Side-chain choices in a nanobody against a response regulatory domain-containing protein

The target was a response regulatory domain-containing protein: MVNAKIMIVEDSPTILRNITDLLQNEGYETITAIDGEEALEKAVRENPDLIVLDVILPKKNGFQVCRQLKTSPATQDIKILMMTSKSQDSDRFWGIKQGADDYMTKPYEDQELSENITKLLQ

The starting nanobody, numbered sequentially along its chain, was: QLQLVESGGGLVQAGGSMRLSCAASGFSDILWMGWHRQAPGKQRELVAKIFDDGTKYDDSVKGRFTISRDNTKNTVYLQMNSLKVEDTAVYYCAAALLEGGRIALYWGQGTQVTVSS

Predicted complex (target, then binder):
Amino acid sequence: MVNAKIMIVEDSPTILRNITDLLQNEGYETITAIDGEEALEKAVRENPDLIVLDVILPKKNGFQVCRQLKTSPATQDIKILMMTSKSQDSDRFWGIKQGADDYMTKPYEDQELSENITKLLQ
Amino acid sequence: QLQLVESGGGLVQAGGSMRLSCAASGFSDILWMGWHRQAPGKQRELVAKIFDDGTKYDDSVKGRFTISRDNTKNTVYLQMNSLKVEDTAVYYCAAALLEGGRIALYWGQGTQVTVSS
Repeated sequence: MVNAKIMIVEDSPTILRNITDLLQNEGYETITAIDGEEALEKAVRENPDLIVLDVILPKKNGFQVCRQLKTSPATQDIKILMMTSKSQDSDRFWGIKQGADDYMTKPYEDQELSENITKLLQ
Repeated sequence: QLQLVESGGGLVQAGGSMRLSCAASGFSDILWMGWHRQAPGKQRELVAKIFDDGTKYDDSVKGRFTISRDNTKNTVYLQMNSLKVEDTAVYYCAAALLEGGRIALYWGQGTQVTVSS
């Protein structure tokens, strides 16, 4: 699990760098995408073990990306942790309904993100 | 014409080995190739896939099955060792690519693998 490959999908350069740095310091291999179309291509091409997937993305939003990944036999094995700025129970429910493996709200602590990733990769 | 052609299936006794092959033709941008299987009464499930940076296996076959491909990346192989009766299924070669921004998965015709006790 420590050698797992994680893709971070985030269009904010600051957030993307922060998550990438955190996960690289924890020993993960990382790949990045800044929009939903790039996320889909890299998911199929690079076959990450887990995707940290922001909901609000250019081109295809995180719900659309999650649904496509989880409904295709080509990619449905990839674990998905969805990230959103909304904390309402309905948004968490809709993320899980699209097939996400877990769901987090912003803002979050680095330790919370790290723990959720470790739990999903077990 | 886009084609995936499997070969190598058949009947084998439990504990035995078998090697499957799949040749792809007509594809220009395959992102990964692999194998799925469908046992009677079950849904088709991933067995193994191979991509540029590695391989992935279903837990039920780890340590027993090995996926590989030739230097051209147009032929994929599945070496199946220590076969069990529960490995009995139709095995399908698969190729994954993007078409118009959506995931596309192409299948071969399937080859029957039967493991007798």

All structures and binding outcomes here are predictions from modeled complexes, not measurements.

The first candidate carried R102E and scored above the starting design. In the binder's CDR3, R102 had placed a positive charge near the target's K60. Glutamate made only glancing contact with target K60 and Q68, so the benefit probably came from relieving repulsion rather than from forming a salt bridge. This candidate became the baseline.

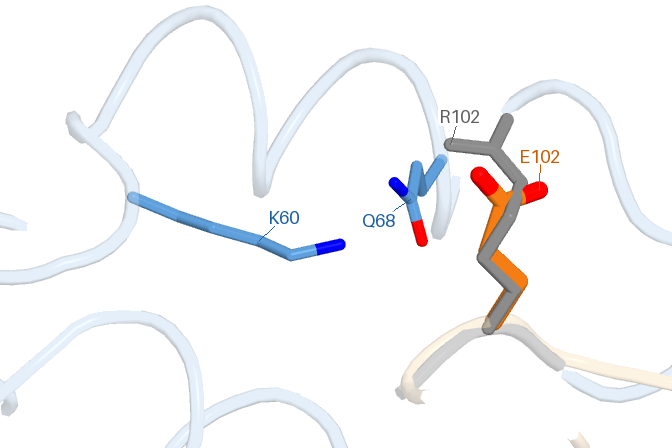
R102E beside target K60 and Q68, with the old side chain in gray, the new one in orange and target residues in blue. Throughout, dashed lines are the polar contacts of just the one model drawn; only those that persist from model to model count as bonds in the text.

The CDR2 mutation F51Y scored below the baseline and was dropped. Both rings lay against target E46 and N47, and the added hydroxyl found no hydrogen-bond partner. Elsewhere, gains included a salt bridge from binder D52 to target R45, while binder K56 lost its hydrogen bond to the target's P48 backbone and binder L105 left target A74. These mixed changes offered no clear explanation.

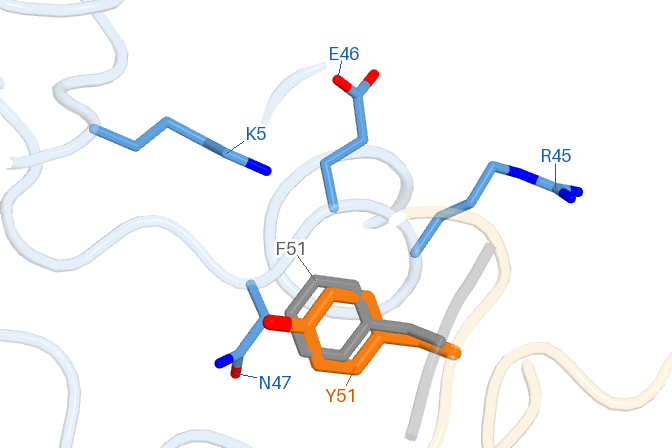
F51Y with target K5, R45, E46 and N47.

A candidate combining D52S and L98I was superior by the score. In CDR2, D52 had lacked a steady contact, whereas serine rested against target R45 and hydrogen-bonded to its backbone, including through its own main chain. In CDR3, isoleucine kept leucine's contact with target E41 and also reached L40. Binder E102 and I103 gained contacts with target Q68, although losses elsewhere included a salt bridge from binder D29 to target R45. Either mutation could have improved the fit against the target helix, and neither was tested alone. Both entered the baseline.

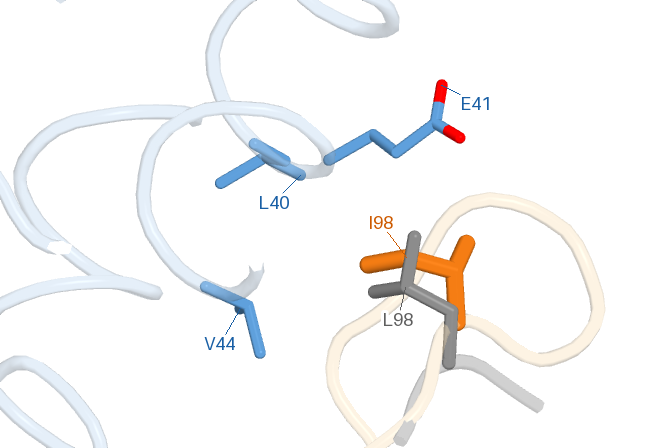
L98I beside target L40, E41 and V44.

With K49Y in CDR2, the design scored far below the baseline. Lysine had lain against target N47, hydrogen-bonded to it and formed a salt bridge with target D77. Tyrosine merely brushed target A74, and binder K56 lost its bond to the N47 backbone. A rigid, neutral ring was apparently a poor substitute for a flexible amine among these polar groups, and lysine stayed.

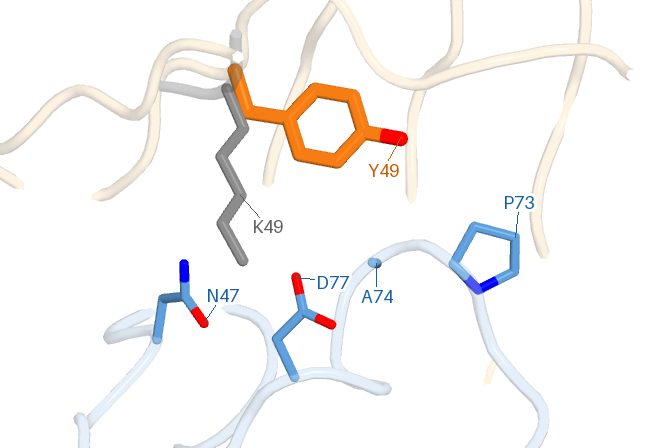
K49Y with target N47, P73, A74 and D77.

The reversion E102R was far inferior by the score. Binder E102 had been resting against target Q68, but with arginine the nanobody could not be placed reliably on the target. Renewed repulsion from target K60 would agree with the first candidate, although the uncertain model could not confirm it. Glutamate was retained.

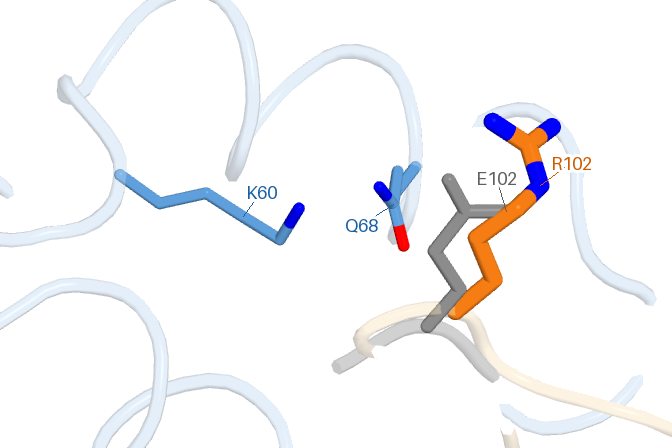
E102R near target K60 and Q68.

F51Y, now made alongside S52 and I98, again scored below the baseline. Either ring contacted target E46 and N47, and nothing changed elsewhere, so the contacts did not explain the result. One possibility, consistent with both attempts, was that the hydroxyl gave up some water without gaining a partner. F51 remained.

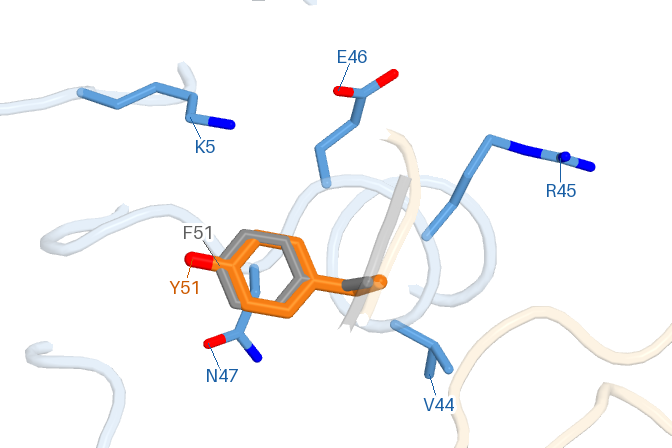
F51Y among target K5, V44, R45, E46 and N47.

The next candidate, K56S, was inferior to the baseline by the score. This CDR2 lysine had hydrogen-bonded to target N47, including its backbone, and paired with the charge of target D49. Serine held no steady contact, presumably because it was too short to reach that loop. Binder L31 gained a contact with target E41, but binder K49 and W107 lost packing against target N47 and P73, respectively. The mutation was discarded.

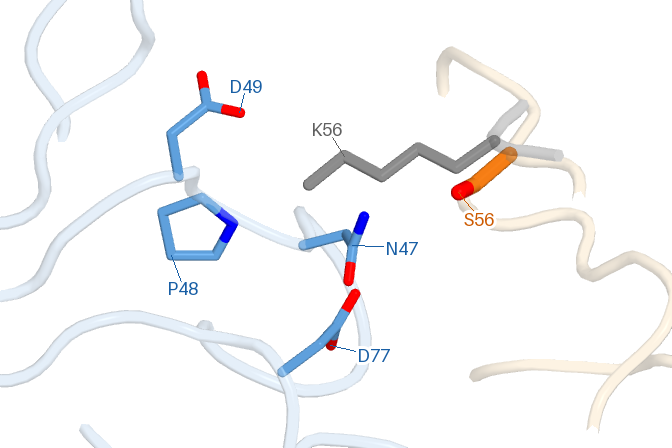
K56S with target N47, P48, D49 and D77.

L105Y in CDR3 scored above the baseline. Leucine had touched only P73 of the target in that design, whereas tyrosine covered both P73 and A74. Aromatic rings often sit well against proline, and the broader coverage of this loop may have outweighed the loss of a hydrogen bond from binder K56 to target N47 and of the contact between binder W107 and P73. Y105 joined the baseline.

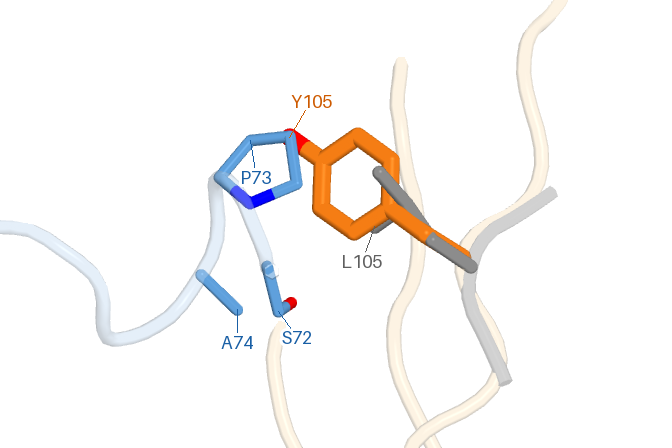
L105Y beside target S72, P73 and A74.

By the score, the CDR1 mutation W32Y was far inferior. Tryptophan had spanned target V44 in a helix and A74 in a loop, while hydrogen-bonding to the A74 backbone. Tyrosine kept only the packing against A74. Binder K49 picked up a bond to that backbone, but binder L31, K56 and I103 each lost a contact. The smaller ring seemed unable to bridge helix and loop, and W32 was kept.

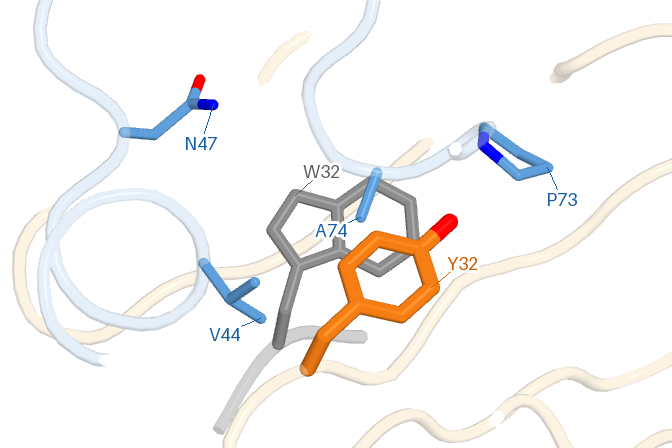
W32Y with target V44, N47, P73 and A74.

The candidate bearing G101R scored far below the baseline and was set aside. The backbone of this CDR3 glycine had hydrogen-bonded to target K60, and the variant gave no dependable complex. Arginine may have been repelled by K60, or the loop may have needed glycine's small size and unusual backbone freedom.

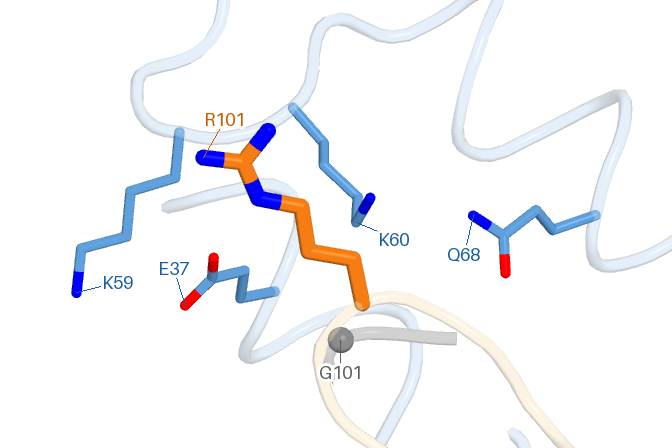
G101R laid onto the earlier design's pose, with target E37, K59, K60 and Q68.

Together, K56E and Y105E were far inferior by the score. Binder K56 had engaged target D49 and the N47 backbone, and binder Y105 had covered target P73 and A74. With the glutamates, the binding arrangement became uncertain. A negative charge facing D49 and another on a nonpolar patch were both plausible causes, but their effects could not be separated. Neither was carried forward.

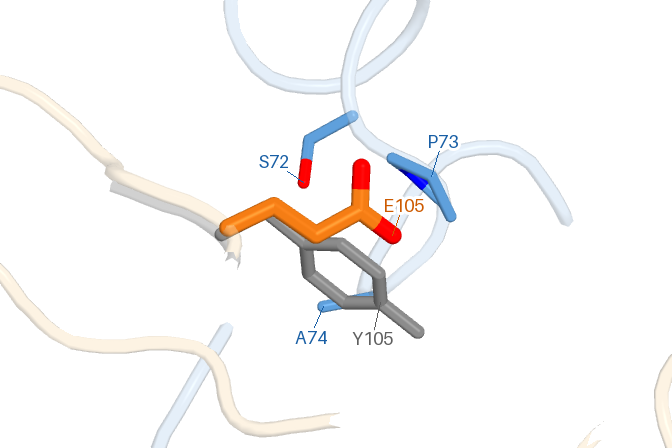
Y105E superimposed on the earlier design's pose, beside target S72, P73 and A74.

I103Y scored far below the baseline. This CDR3 isoleucine had nestled among target L40, V44, Q68, L69 and S72, with its backbone hydrogen-bonded to Q68. No trustworthy placement emerged for the variant. The largely hydrophobic pocket probably could not accommodate a long, flat ring with a polar tip, and isoleucine stayed.

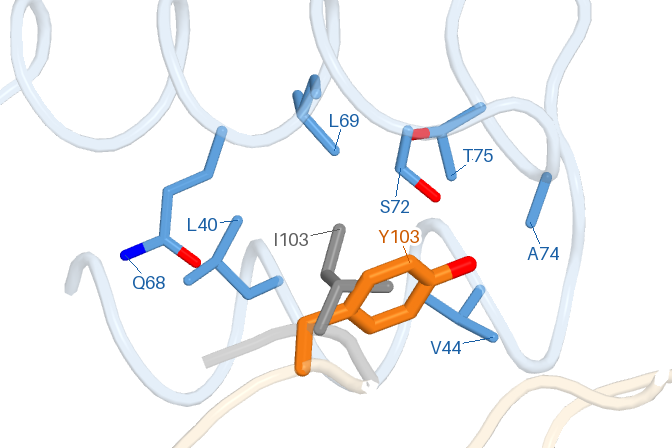
I103Y laid onto the earlier design's pose, among target L40, V44, Q68, L69, S72, A74 and T75.

The score marked G101W as far inferior to the baseline. Where glycine had offered a backbone hydrogen bond to target K60, tryptophan left the complex poorly defined. Because a neutral side chain fared as arginine had, bulk or restricted backbone geometry was a likelier shared cause than charge. G101 was retained.

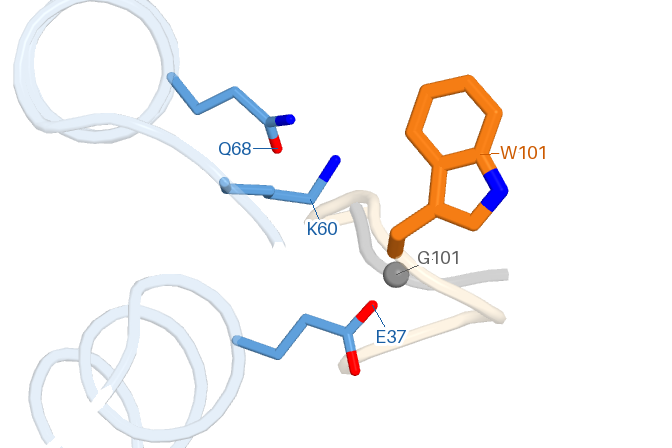
G101W overlaid on the earlier design's pose, near target E37, K60 and Q68.

K49Y, repeated on the baseline containing Y105, scored far below it and was rejected. Here binder K49 had only a hydrogen bond to target N47, yet replacing it left no reliable model of the complex. Loss of the salt bridge to target D77 therefore could not account for both results. The N47 bond, or a lack of room for the ring, fitted better.

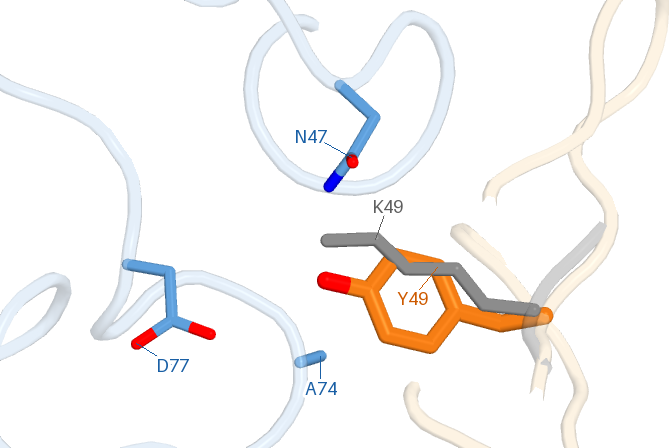
K49Y placed on the earlier design's pose, with target N47, A74 and D77.

D53G scored about level with the baseline. The CDR2 aspartate had formed a salt bridge with target K5 while sitting near the like charges of target E29 and E46. Glycine only grazed target K5, R45 and E46, and binder S52 lost a hydrogen bond to the R45 backbone. Lost attraction and relieved repulsion may have roughly canceled. The baseline kept D53.

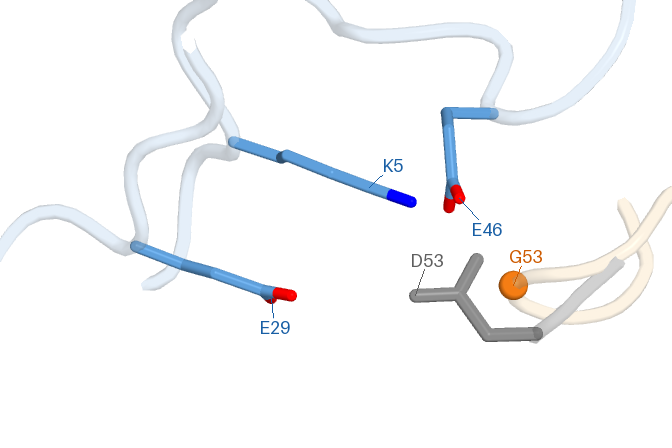
D53G beside target K5, E29 and E46.

A candidate pairing G101W with I103L scored far below the baseline. The original residues had supplied the bond to target K60 and filled the pocket around target V44 and L69, but the variant could not be positioned with confidence. G101W alone had already caused a large drop, so the result said little about leucine at binder position 103. Neither mutation was kept.

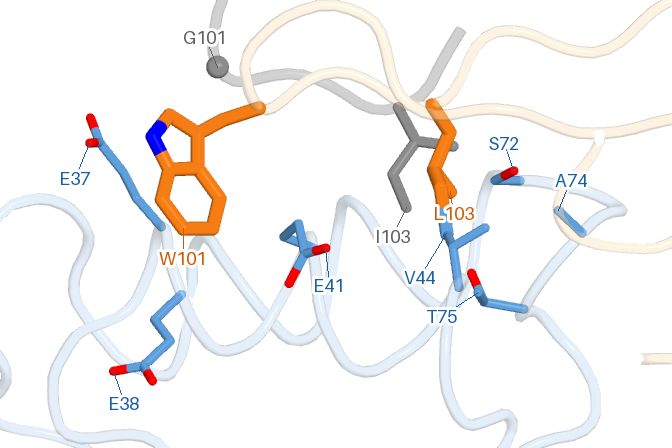
I103L and G101W with target E37, E38, E41, V44, S72, A74 and T75.

The best design overall carried D52S, L98I, R102E and L105Y. It scored far above the starting nanobody, and its interface was predicted with confidence.

Its sequence was: QLQLVESGGGLVQAGGSMRLSCAASGFSDILWMGWHRQAPGKQRELVAKIFSDGTKYDDSVKGRFTISRDNTKNTVYLQMNSLKVEDTAVYYCAAALIEGGEIAYYWGQGTQVTVSS

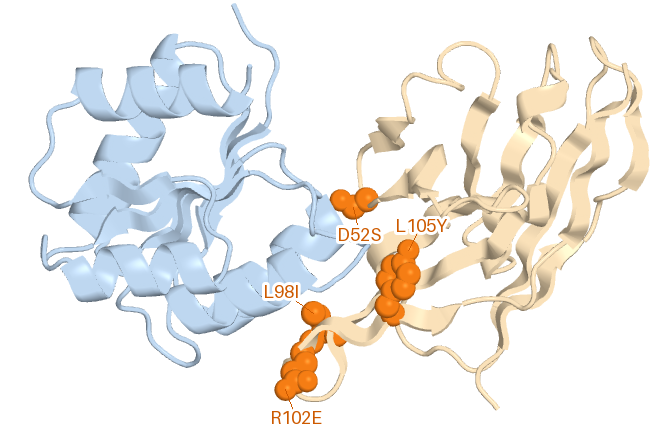
The whole final complex, with the target in pale blue, the binder in pale orange and side chains that differ from the start as orange spheres.

Against this target, the predictions favored closely fitted nonpolar side chains. Binder I103 filled the pocket around target L40, V44 and L69, binder W32 bridged target V44 and A74, and binder Y105 covered target P73 and A74. Binder L31 also lay against target V44 and R45 but was never varied. Along the target loop containing N47 and D49, long, positive hydrogen-bond donors were preferred at binder positions 49 and 56, with phenylalanine at 51. Binder S52 and I98 were favored as a pair against the helix running through target L40 and R45. Near target K60, the models preferred glycine at binder position 101 and glutamate over arginine at 102, while position 53 in CDR2 tolerated losing its side chain.

The predictions argued against tyrosine at binder positions 32, 49, 51 and 103, bulky residues at 101, a positive charge at 102 and a short side chain at 56. They also disfavored glutamates placed together at 56 and 105.